Mutating a minibinder against a Geomicrobium flagellar protein

The target was a flagellar protein from an unclassified Geomicrobium, or possibly one domain of it.

Target sequence: MSVVNELANAFEQLEQRHLYLLELAERKTEEIKQANVKAIQEVVKFEREQVKEVRRLERDRQQMTARVMKEFVPHEPSDVPMSEWVNKLPDEEQSLLTQRSSTLLAAIERLKERNELNQELLSDSLAVVQSTLQMIQPDEEAIAYAPAGSSAKGKNDYQRYSAFDSKA

Starting binder sequence: MSILKLVAKILTKIVKILALIFIVKSEYQGEDEYEEEEDEIALSELFELASILKELVEDGSSSEESAIELAQEIVKKLSKFLKKLKQ

Folding the sequences together gives this model.
């Protein structure tokens, strides 16, 4: 089996793991919306397992890259990106590696976009929690922690409405 | 007692949301083992206190003053935990 085919297989295995991580990230989106703690714990556990496999496969991919370079571009420095030497391979090998690396990069980008969405949802949820918690005890915090600057409060009109409603 | 039932329901939901955020952020931020264990203990206490408050309010057998004191303690601990999460 050619060393180029081994590298192409390494790209494919990495892509499949990233597509599975994308599926897990999509599940995480739904469980964040539903605040399902037990389901999130399960998703995170599976995510952790897949990240370990991605790290192992990336080490394998790096070794296969070095072998391909030694066979086909032995004078290129080992740290050169594939985009700078792949065009020096025969056309069939160049096409195979370019296709496989391109589909892997697309999967990585999709995963990155979904992870960014999930982070935004968590940030929104945290803001809601903070606002809700402040509604429960805004006066208690102000009273208990009244530093030297508290006399220049500059309270807006919303606070006076709540004090006025206490009389019925 | 209906106001305390609403507060207990809200605090239970807040604890669930904070637990979910903690679980996801711990995976991405790579917090060290020592600090993560303290946060897990604090969160477990919040779940327990919220559960106790929910039972006190739903059972109706305990004094309203006891339920109010527990709710205030839960809010104080939640505020402290929330500040830590925002770091």
């Amino acid at each position: 089996m050619s060393v180029v085919n081994e590298l192409a297989n390494a790209f494919e295995q990495l892509e499949q793991r990233h597509l599975y991580l994308l599926e897990l990230a999509e599940r995480k989106t739904e469980e964040i919306k539903q605040a399902n703690v037990k389901a999130i714990q399960e998703v995170v556990k599976f995510e952790r397992e897949q990240v370990k496999e991605v790290r192992r496969l990336e080490r394998d991919r790096q070794q296969m890259t070095a072998r391909v370079m030694k066979e086909f571009v032995p004078h290129e420095p080992s740290d050169v990106p594939m985009s700078e030497w792949v065009n020096k391979l025969p056309d069939e090998e160049q096409s195979l590696l370019t296709q496989r690396s391109s589909t892997l990069l697309a999967a990585i980008e999709r995963l990155k976009e979904r992870n960014e969405l999930n982070q935004e949802l968590l940030s929104d949820s945290l803001a809601v929690v903070q606002s809700t918690l402040q509604m429960i005890q805004p006066d208690e915090e102000a009273i208990a922690y009244a530093p030297a600057g508290s006399s220049a409060k500059g309270k807006n009109d919303y606070q006076r409405y709540s004090a006025f409603d206490s009389k019925a | 007692m209906s106001i305390l039932k609403l507060v207990a329901k809200i605090l239970t939901k807040i604890v669930k949301i904070l637990a979910l955020i903690f679980i996801v952020k711990s995976e991405y931020q790579g917090e060290d083992e020592y600090e993560e264990e303290e946060d897990e203990i604090a969160l477990s206490e919040l779940f327990e206190l919220a559960s106790i408050l929910k039972e006190l309010v739903e059972d109706g057998s305990s004094s309203e003053e006891s339920a109010i004191e527990l709710a205030q303690e839960i809010v104080k601990k939640l505020s402290k935990f929330l500040k830590k999460l925002k770091q």

All structures and outcomes here were predicted by computer, and none has been tested by experiment.

1. In the Ile14Ala variant, the binder's predicted hold on the target was weaker than that of the starting design, the first incumbent. Ile14, in the binder's first helix, had rested against target Val129, Thr132 and Leu133, whereas alanine reached only Val129. The binder shifted, and its Leu18, Leu20 and Ile23 lost contacts too. A large hydrophobic side chain here probably helped seat the whole helix.

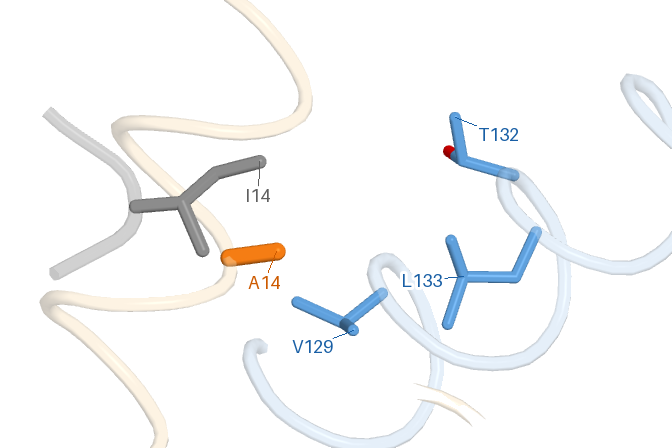
Ile14Ala beside target Val129, Thr132 and Leu133, with the old side chain gray, the new one orange and target residues blue, as in all the close-ups. Throughout, dashed lines are the polar contacts of just the one model drawn; only those that persist from model to model count as bonds in the text.

2. Ile10His with Leu18Met, compared with the incumbent, was predicted to reduce affinity. In the first helix, Ile10 had only grazed target Thr132 and Ile136; histidine settled against Thr132, and methionine kept the contact Leu18 had made with Val129. Elsewhere, binder Ile17 gained target Ser125 while binder Val75 lost Leu133. A more polar histidine or a more flexible methionine may have suited this largely nonpolar surface less well, but their effects could not be separated.

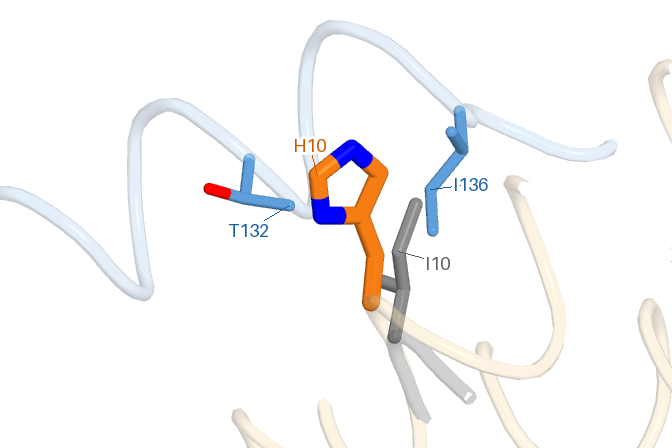
Ile10His with target Thr132 and Ile136.

3. Judged against the incumbent, Ile23Thr with Leu82Ile conferred diminished binding in the prediction. Ile23, in the first helix, had lain across target Ile40, Gln41 and Val44, and the smaller, more polar threonine let go of Gln41. In the third helix, isoleucine kept the contacts of Leu82 with target Leu126 and Gln130. The pose moved, bringing binder Tyr28 onto target Asn115 and taking binder Ala19 off Val37. Either mutation could have been responsible.

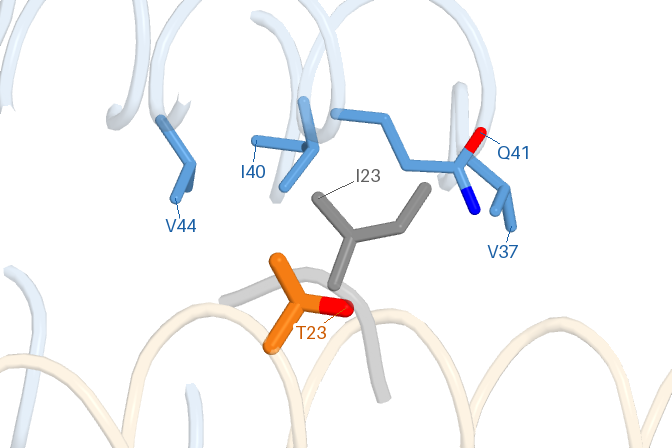
Ile23Thr with target Val37, Ile40, Gln41 and Val44.

4. When Ser79Lys was made in this binder, predicted binding stayed about where it was. Ser79, in the third helix, had been at the fringe of target Leu133 and Gln137. Lysine, whose long carbon stem can lie against nonpolar groups, leaned on Leu133 in a shifted pose. The added contact brought no clear benefit, and the starting design remained the incumbent.

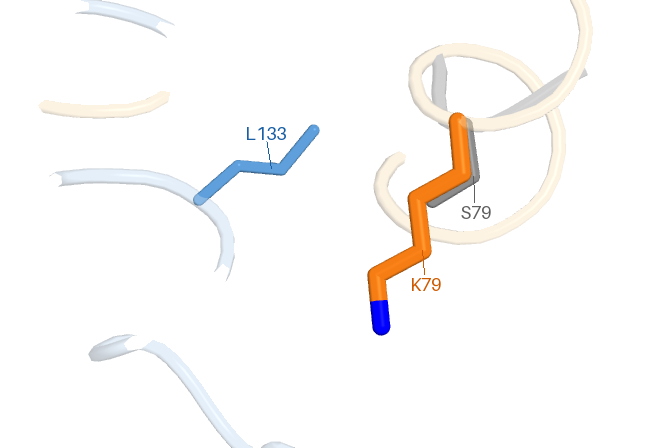
Ser79Lys with target Leu133, the old binder laid onto the new pose.

5. Carrying Glu27Val, the binder was predicted to bind worse than the incumbent. Glu27, far along the first helix, had touched target Val44 and formed a salt bridge with Arg48. Valine touched Val44, Glu47 and Arg48 but could offer the charged residues no polar partner, a plausible cost. Binder Ser26 picked up a hydrogen bond to Arg48, while the one from binder Lys86 to target Gln130 disappeared.

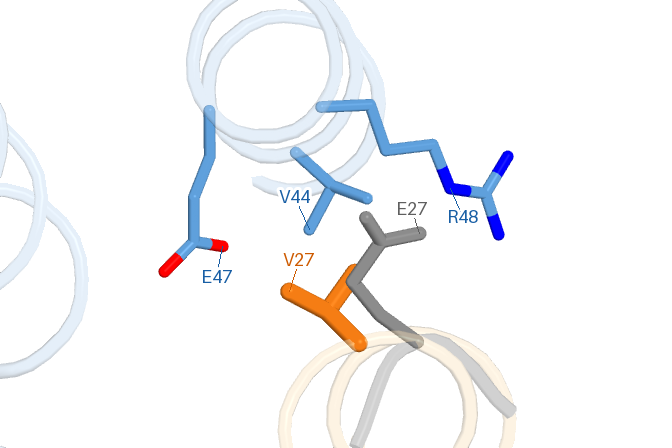
Glu27Val with target Val44, Glu47 and Arg48.

6. What Leu78Ile produced was weaker predicted binding. Both side chains met target Leu133 from the third helix, but binder Leu18 lost Val129 and binder Lys86 lost its hydrogen bond to Gln130, although Ile17 gained target Ser125. Isoleucine branches closer to the backbone than leucine, so the change of shape may have disturbed the surrounding packing.

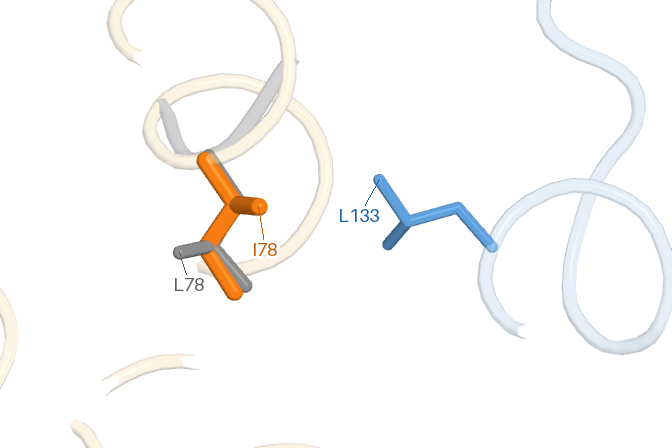
Leu78Ile with target Leu133, the old binder laid onto the new pose.

7. In the variant combining Leu11Phe and Tyr28Phe, the modelled grip on the target was weaker. Leu11, early in the first helix, had brushed target Leu133 and Ile136, and phenylalanine brushed only Ile136. At the helix's other end, Tyr28 had rested on target Gln119, which the ring scarcely reached without its hydroxyl. The binder moved, and its Val75 left Leu133. Added bulk at one site or lost polarity at the other could have contributed.

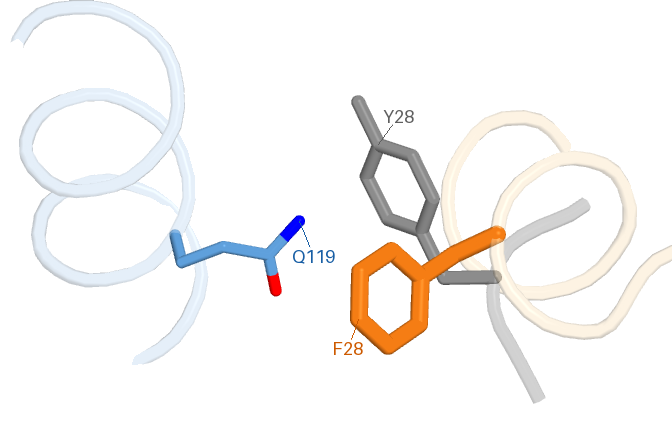
Tyr28Phe with target Gln119, the old binder laid onto the new pose.

8. Lys16Leu with Ile21Val, both in the first helix, was predicted to lower affinity relative to the incumbent. Lys16 had hardly reached target Val37, whereas leucine nestled against Ala35, Val37 and Ile40. Shortening Ile21 to valine exchanged target Ser125 for Leu122 and kept Leu126. As the pose shifted, binder Leu20 gained Leu122, but Leu18, Ala19 and Ile23 lost contacts. The new hydrophobic packing may have come at the expense of the existing fit.

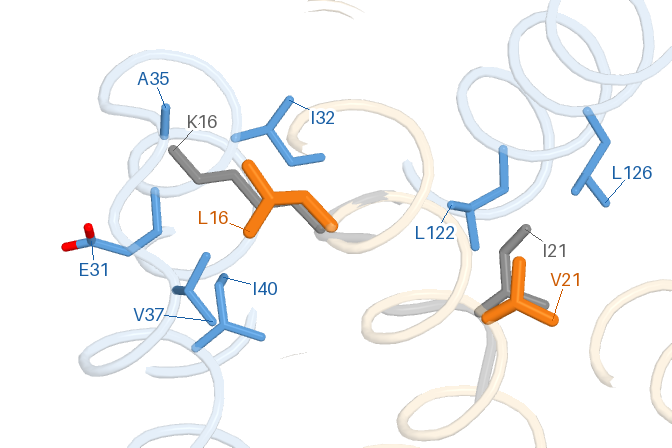
Ile21Val and Lys16Leu with target Glu31, Ile32, Ala35, Val37, Ile40, Leu122 and Leu126, the old binder laid onto the new pose.

9. Set against the incumbent, Tyr28Ser with Val75Leu gave poorer predicted binding. Serine gave up the tyrosine's contact with target Gln119 and met Asp165 instead. In the third helix, Val75 had covered target Leu133 and Gln137, while the longer leucine met Ile136 and Gln137. In the altered pose, binder Leu82 lost Leu126 and Lys86 lost its bond to Gln130. The third helix seemed less well seated, though neither mutation could be singled out.

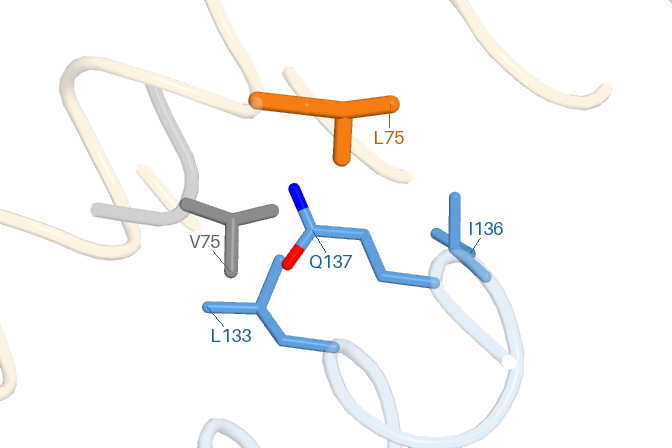
Val75Leu with target Leu133, Ile136 and Gln137.

10. Once Ile23Ser was introduced, predicted binding went down sharply. Isoleucine had covered target Ile40, Gln41 and Val44; with serine, the complex could not be modelled reliably, so no new contacts could be described. A small polar side chain presumably left this mostly hydrophobic patch unfilled.

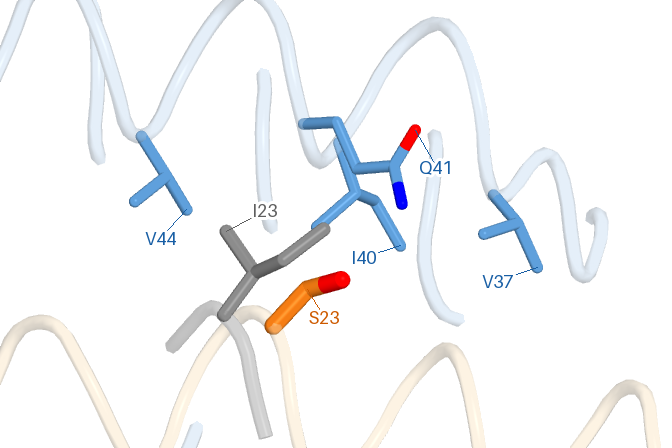
Ile23Ser with target Val37, Ile40, Gln41 and Val44.

11. Carrying Glu27Gln and Glu48Lys, the binder was predicted to bind better than the incumbent. Glutamine kept the contact with target Val44 and traded the Arg48 salt bridge for hydrogen bonds to Lys28 and Glu47. Its neutral amide can both accept and donate hydrogen bonds, which suits neighbors of opposite charge. Together with Glu27Val, this suggested that polar pairing mattered more than negative charge. Binder position 48, in the second helix, had no lasting target contact either way, but its charge reversal may also have contributed. Both mutations were carried forward in the new incumbent.

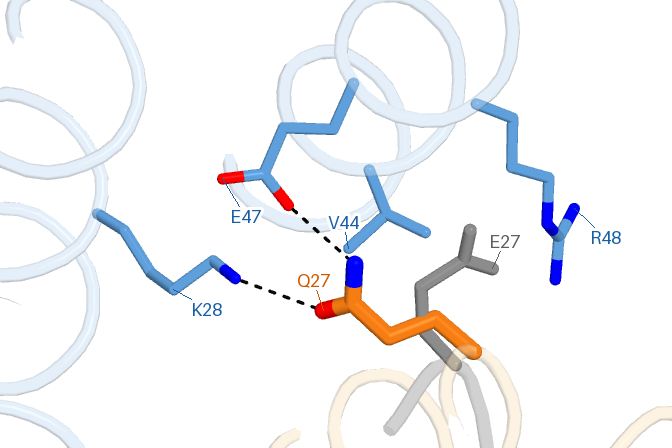
Glu27Gln with target Lys28, Val44, Glu47 and Arg48.

12. What Leu82Asn yielded was far weaker predicted binding. Leucine had sat firmly against target Leu126 and Gln130, whereas asparagine only skimmed those residues, Val129 and Leu133. A short polar amide was probably a poor substitute for a hydrocarbon side chain on this leucine-rich face.

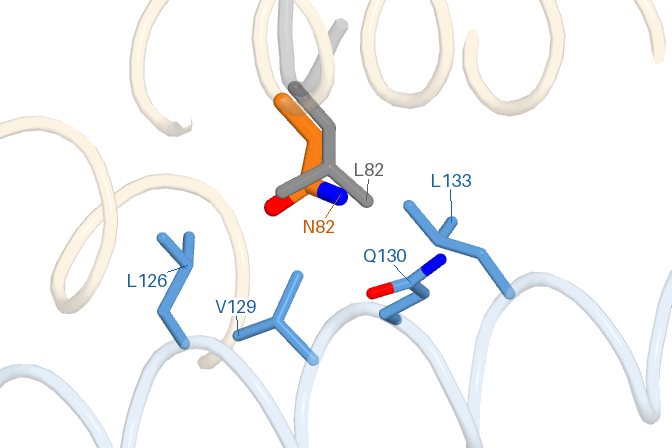
Leu82Asn with target Leu126, Val129, Gln130 and Leu133.

13. In the Ile23Val variant, the binder's computed hold on the target was much weaker. Valine still touched target Ile40, Gln41 and Val44, so the identity of the contacts did not explain the drop. Valine, threonine and serine are all smaller than isoleucine, and each had appeared in a variant that fared worse. The site therefore seemed to need isoleucine's full reach as well as its hydrophobicity.

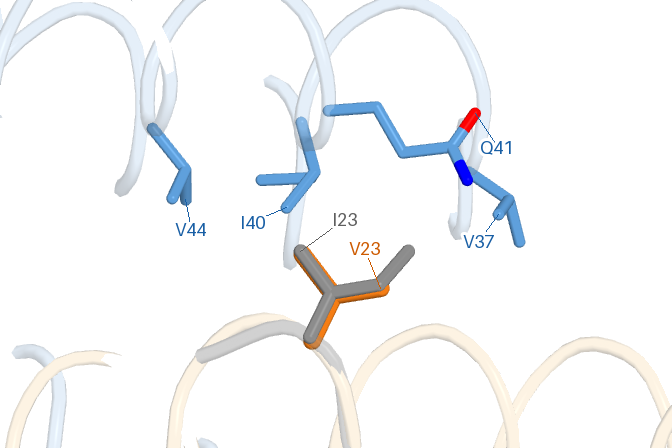
Ile23Val with target Val37, Ile40, Gln41 and Val44.

14. Val24Ile with Ser79Lys, compared with the incumbent, was predicted to enhance affinity. In the first helix, Val24 had touched target Ile40 and Leu122; isoleucine kept these and extended to Lys28 and Ile32. Lysine exchanged the hydrogen bond that Ser79 made to target Gln137 in this incumbent for packing against Leu133. Ser79Lys alone had been neutral in the starting design, hinting that fuller packing at position 24 helped, but Val24Ile was never tried alone. Both mutations joined the incumbent.

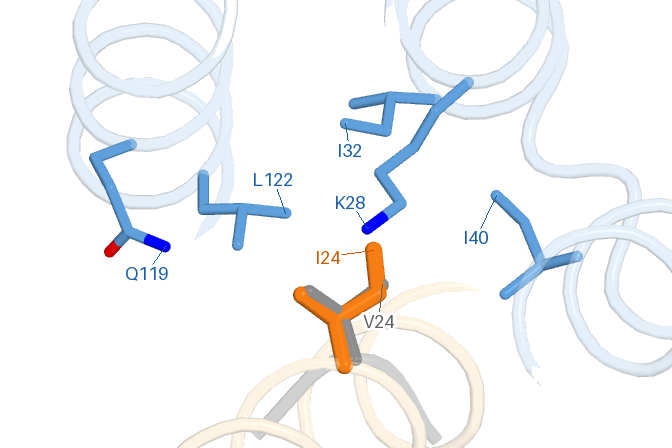
Val24Ile with target Lys28, Ile32, Ile40, Gln119 and Leu122.

15. Judged against that incumbent, Phe22Trp conferred improved predicted binding. Although position 22 lay in the first helix among interface residues, neither ring made a persistent contact with the target, so the contacts left the gain unexplained. The larger ring might have steadied the binder's own fold. The mutation was carried forward.

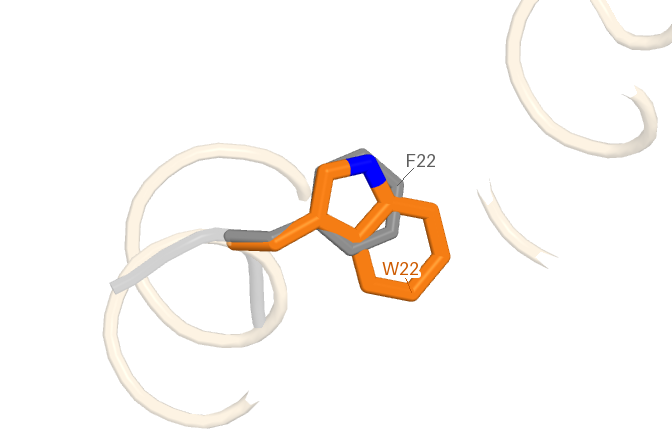
Phe22Trp, with no target residue near enough to be drawn.

16. When Thr12Trp and Ser51Ala were made together, predicted binding stayed put, or nearly so. These positions, in the first and second helices respectively, had no steady hold on the target before or after. The added bulk and the lost hydroxyl apparently mattered little, and the incumbent was retained.

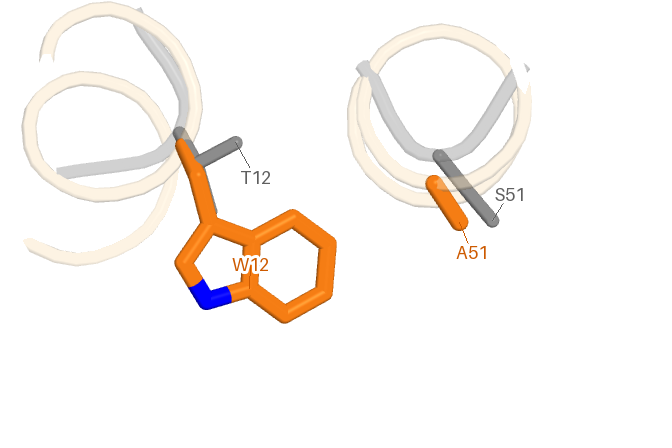
Thr12Trp and Ser51Ala, with no target residue near enough to be drawn.

17. Carrying Lys54Asn and Glu55Lys, the binder was expected to bind much like the incumbent. Neither second-helix position engaged the target consistently in either form. Rearranging charges there seemed to have little effect, and the mutations were not kept.

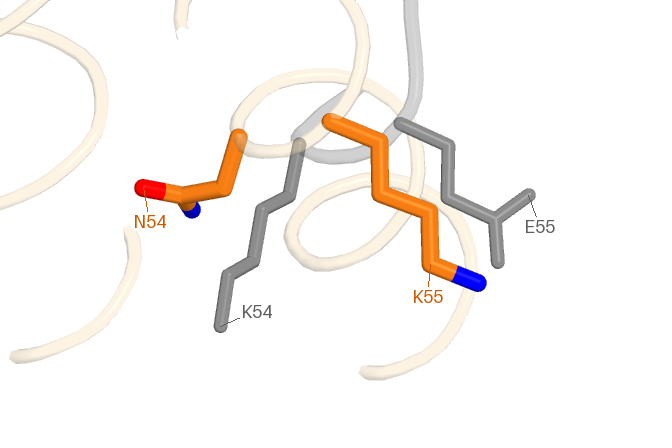
Lys54Asn and Glu55Lys, with no target residue near enough to be drawn.

18. What Leu18Ile and Leu20Ile produced was essentially unaltered predicted binding. In the first helix, position 18 stayed on target Val129, while position 20 kept Ala35 and Ile40 and exchanged Ile32 for Val37. Preserving size and hydrophobicity was apparently enough for this pair, and the incumbent stood.

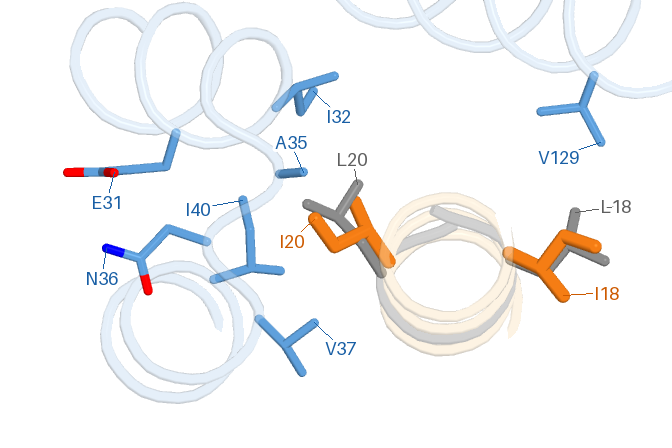
Leu20Ile and Leu18Ile with target Glu31, Ile32, Ala35, Asn36, Val37, Ile40 and Val129.

The best design overall was variant 15, carrying Phe22Trp, Val24Ile, Glu27Gln, Glu48Lys and Ser79Lys. It was predicted to bind far better than the starting design, with a confidently modelled interface.

Final binder sequence: MSILKLVAKILTKIVKILALIWIIKSQYQGEDEYEEEEDEIALSELFKLASILKELVEDGSSSEESAIELAQEIVKKLKKFLKKLKQ

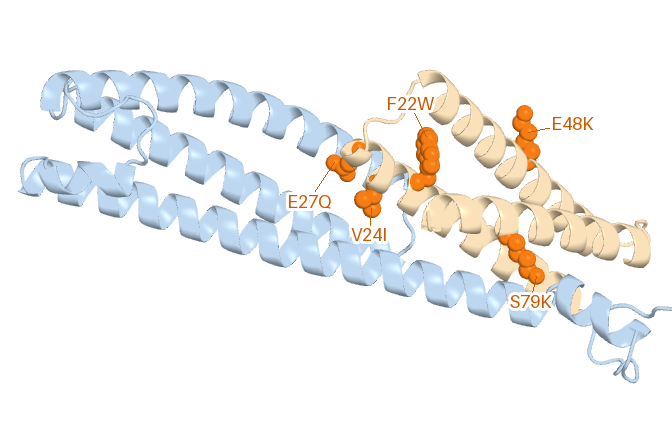
The whole final complex, with the target pale blue, the binder pale orange and the side chains that differ from the start as orange spheres.

The predictions favored a binder that covered two largely hydrophobic target surfaces with its first and third helices. Against target Ile32, Ile40, Val44 and Leu122, they favored isoleucine at binder position 23, leucine or isoleucine at 20, and isoleucine at 24, the last adopted as part of a pair. Against target Leu126, Val129 and Leu133, the best design used Ile14, Ile17, Leu18, Ile21, Val75, Leu78 and Leu82. The single mutations argued for bulk at 14, leucine's shape at 78 and a nonpolar side chain at 82.

Around the edges, the favored design offered polar partners. Binder Gln27 hydrogen-bonded to target Lys28 and Glu47, binder Tyr28 to Lys28, and binder Lys86 to Gln130. Binder Lys79 lay on Leu133, bonded to the backbone of Gln137 and formed a salt bridge with Asp139 in a target loop. Away from the target, the predictions also favored tryptophan at 22. They weighed against shrinking binder positions 14 or 23, making 82 polar, placing valine at 27, and assuming that a similar side chain with the same contacts would serve equally well.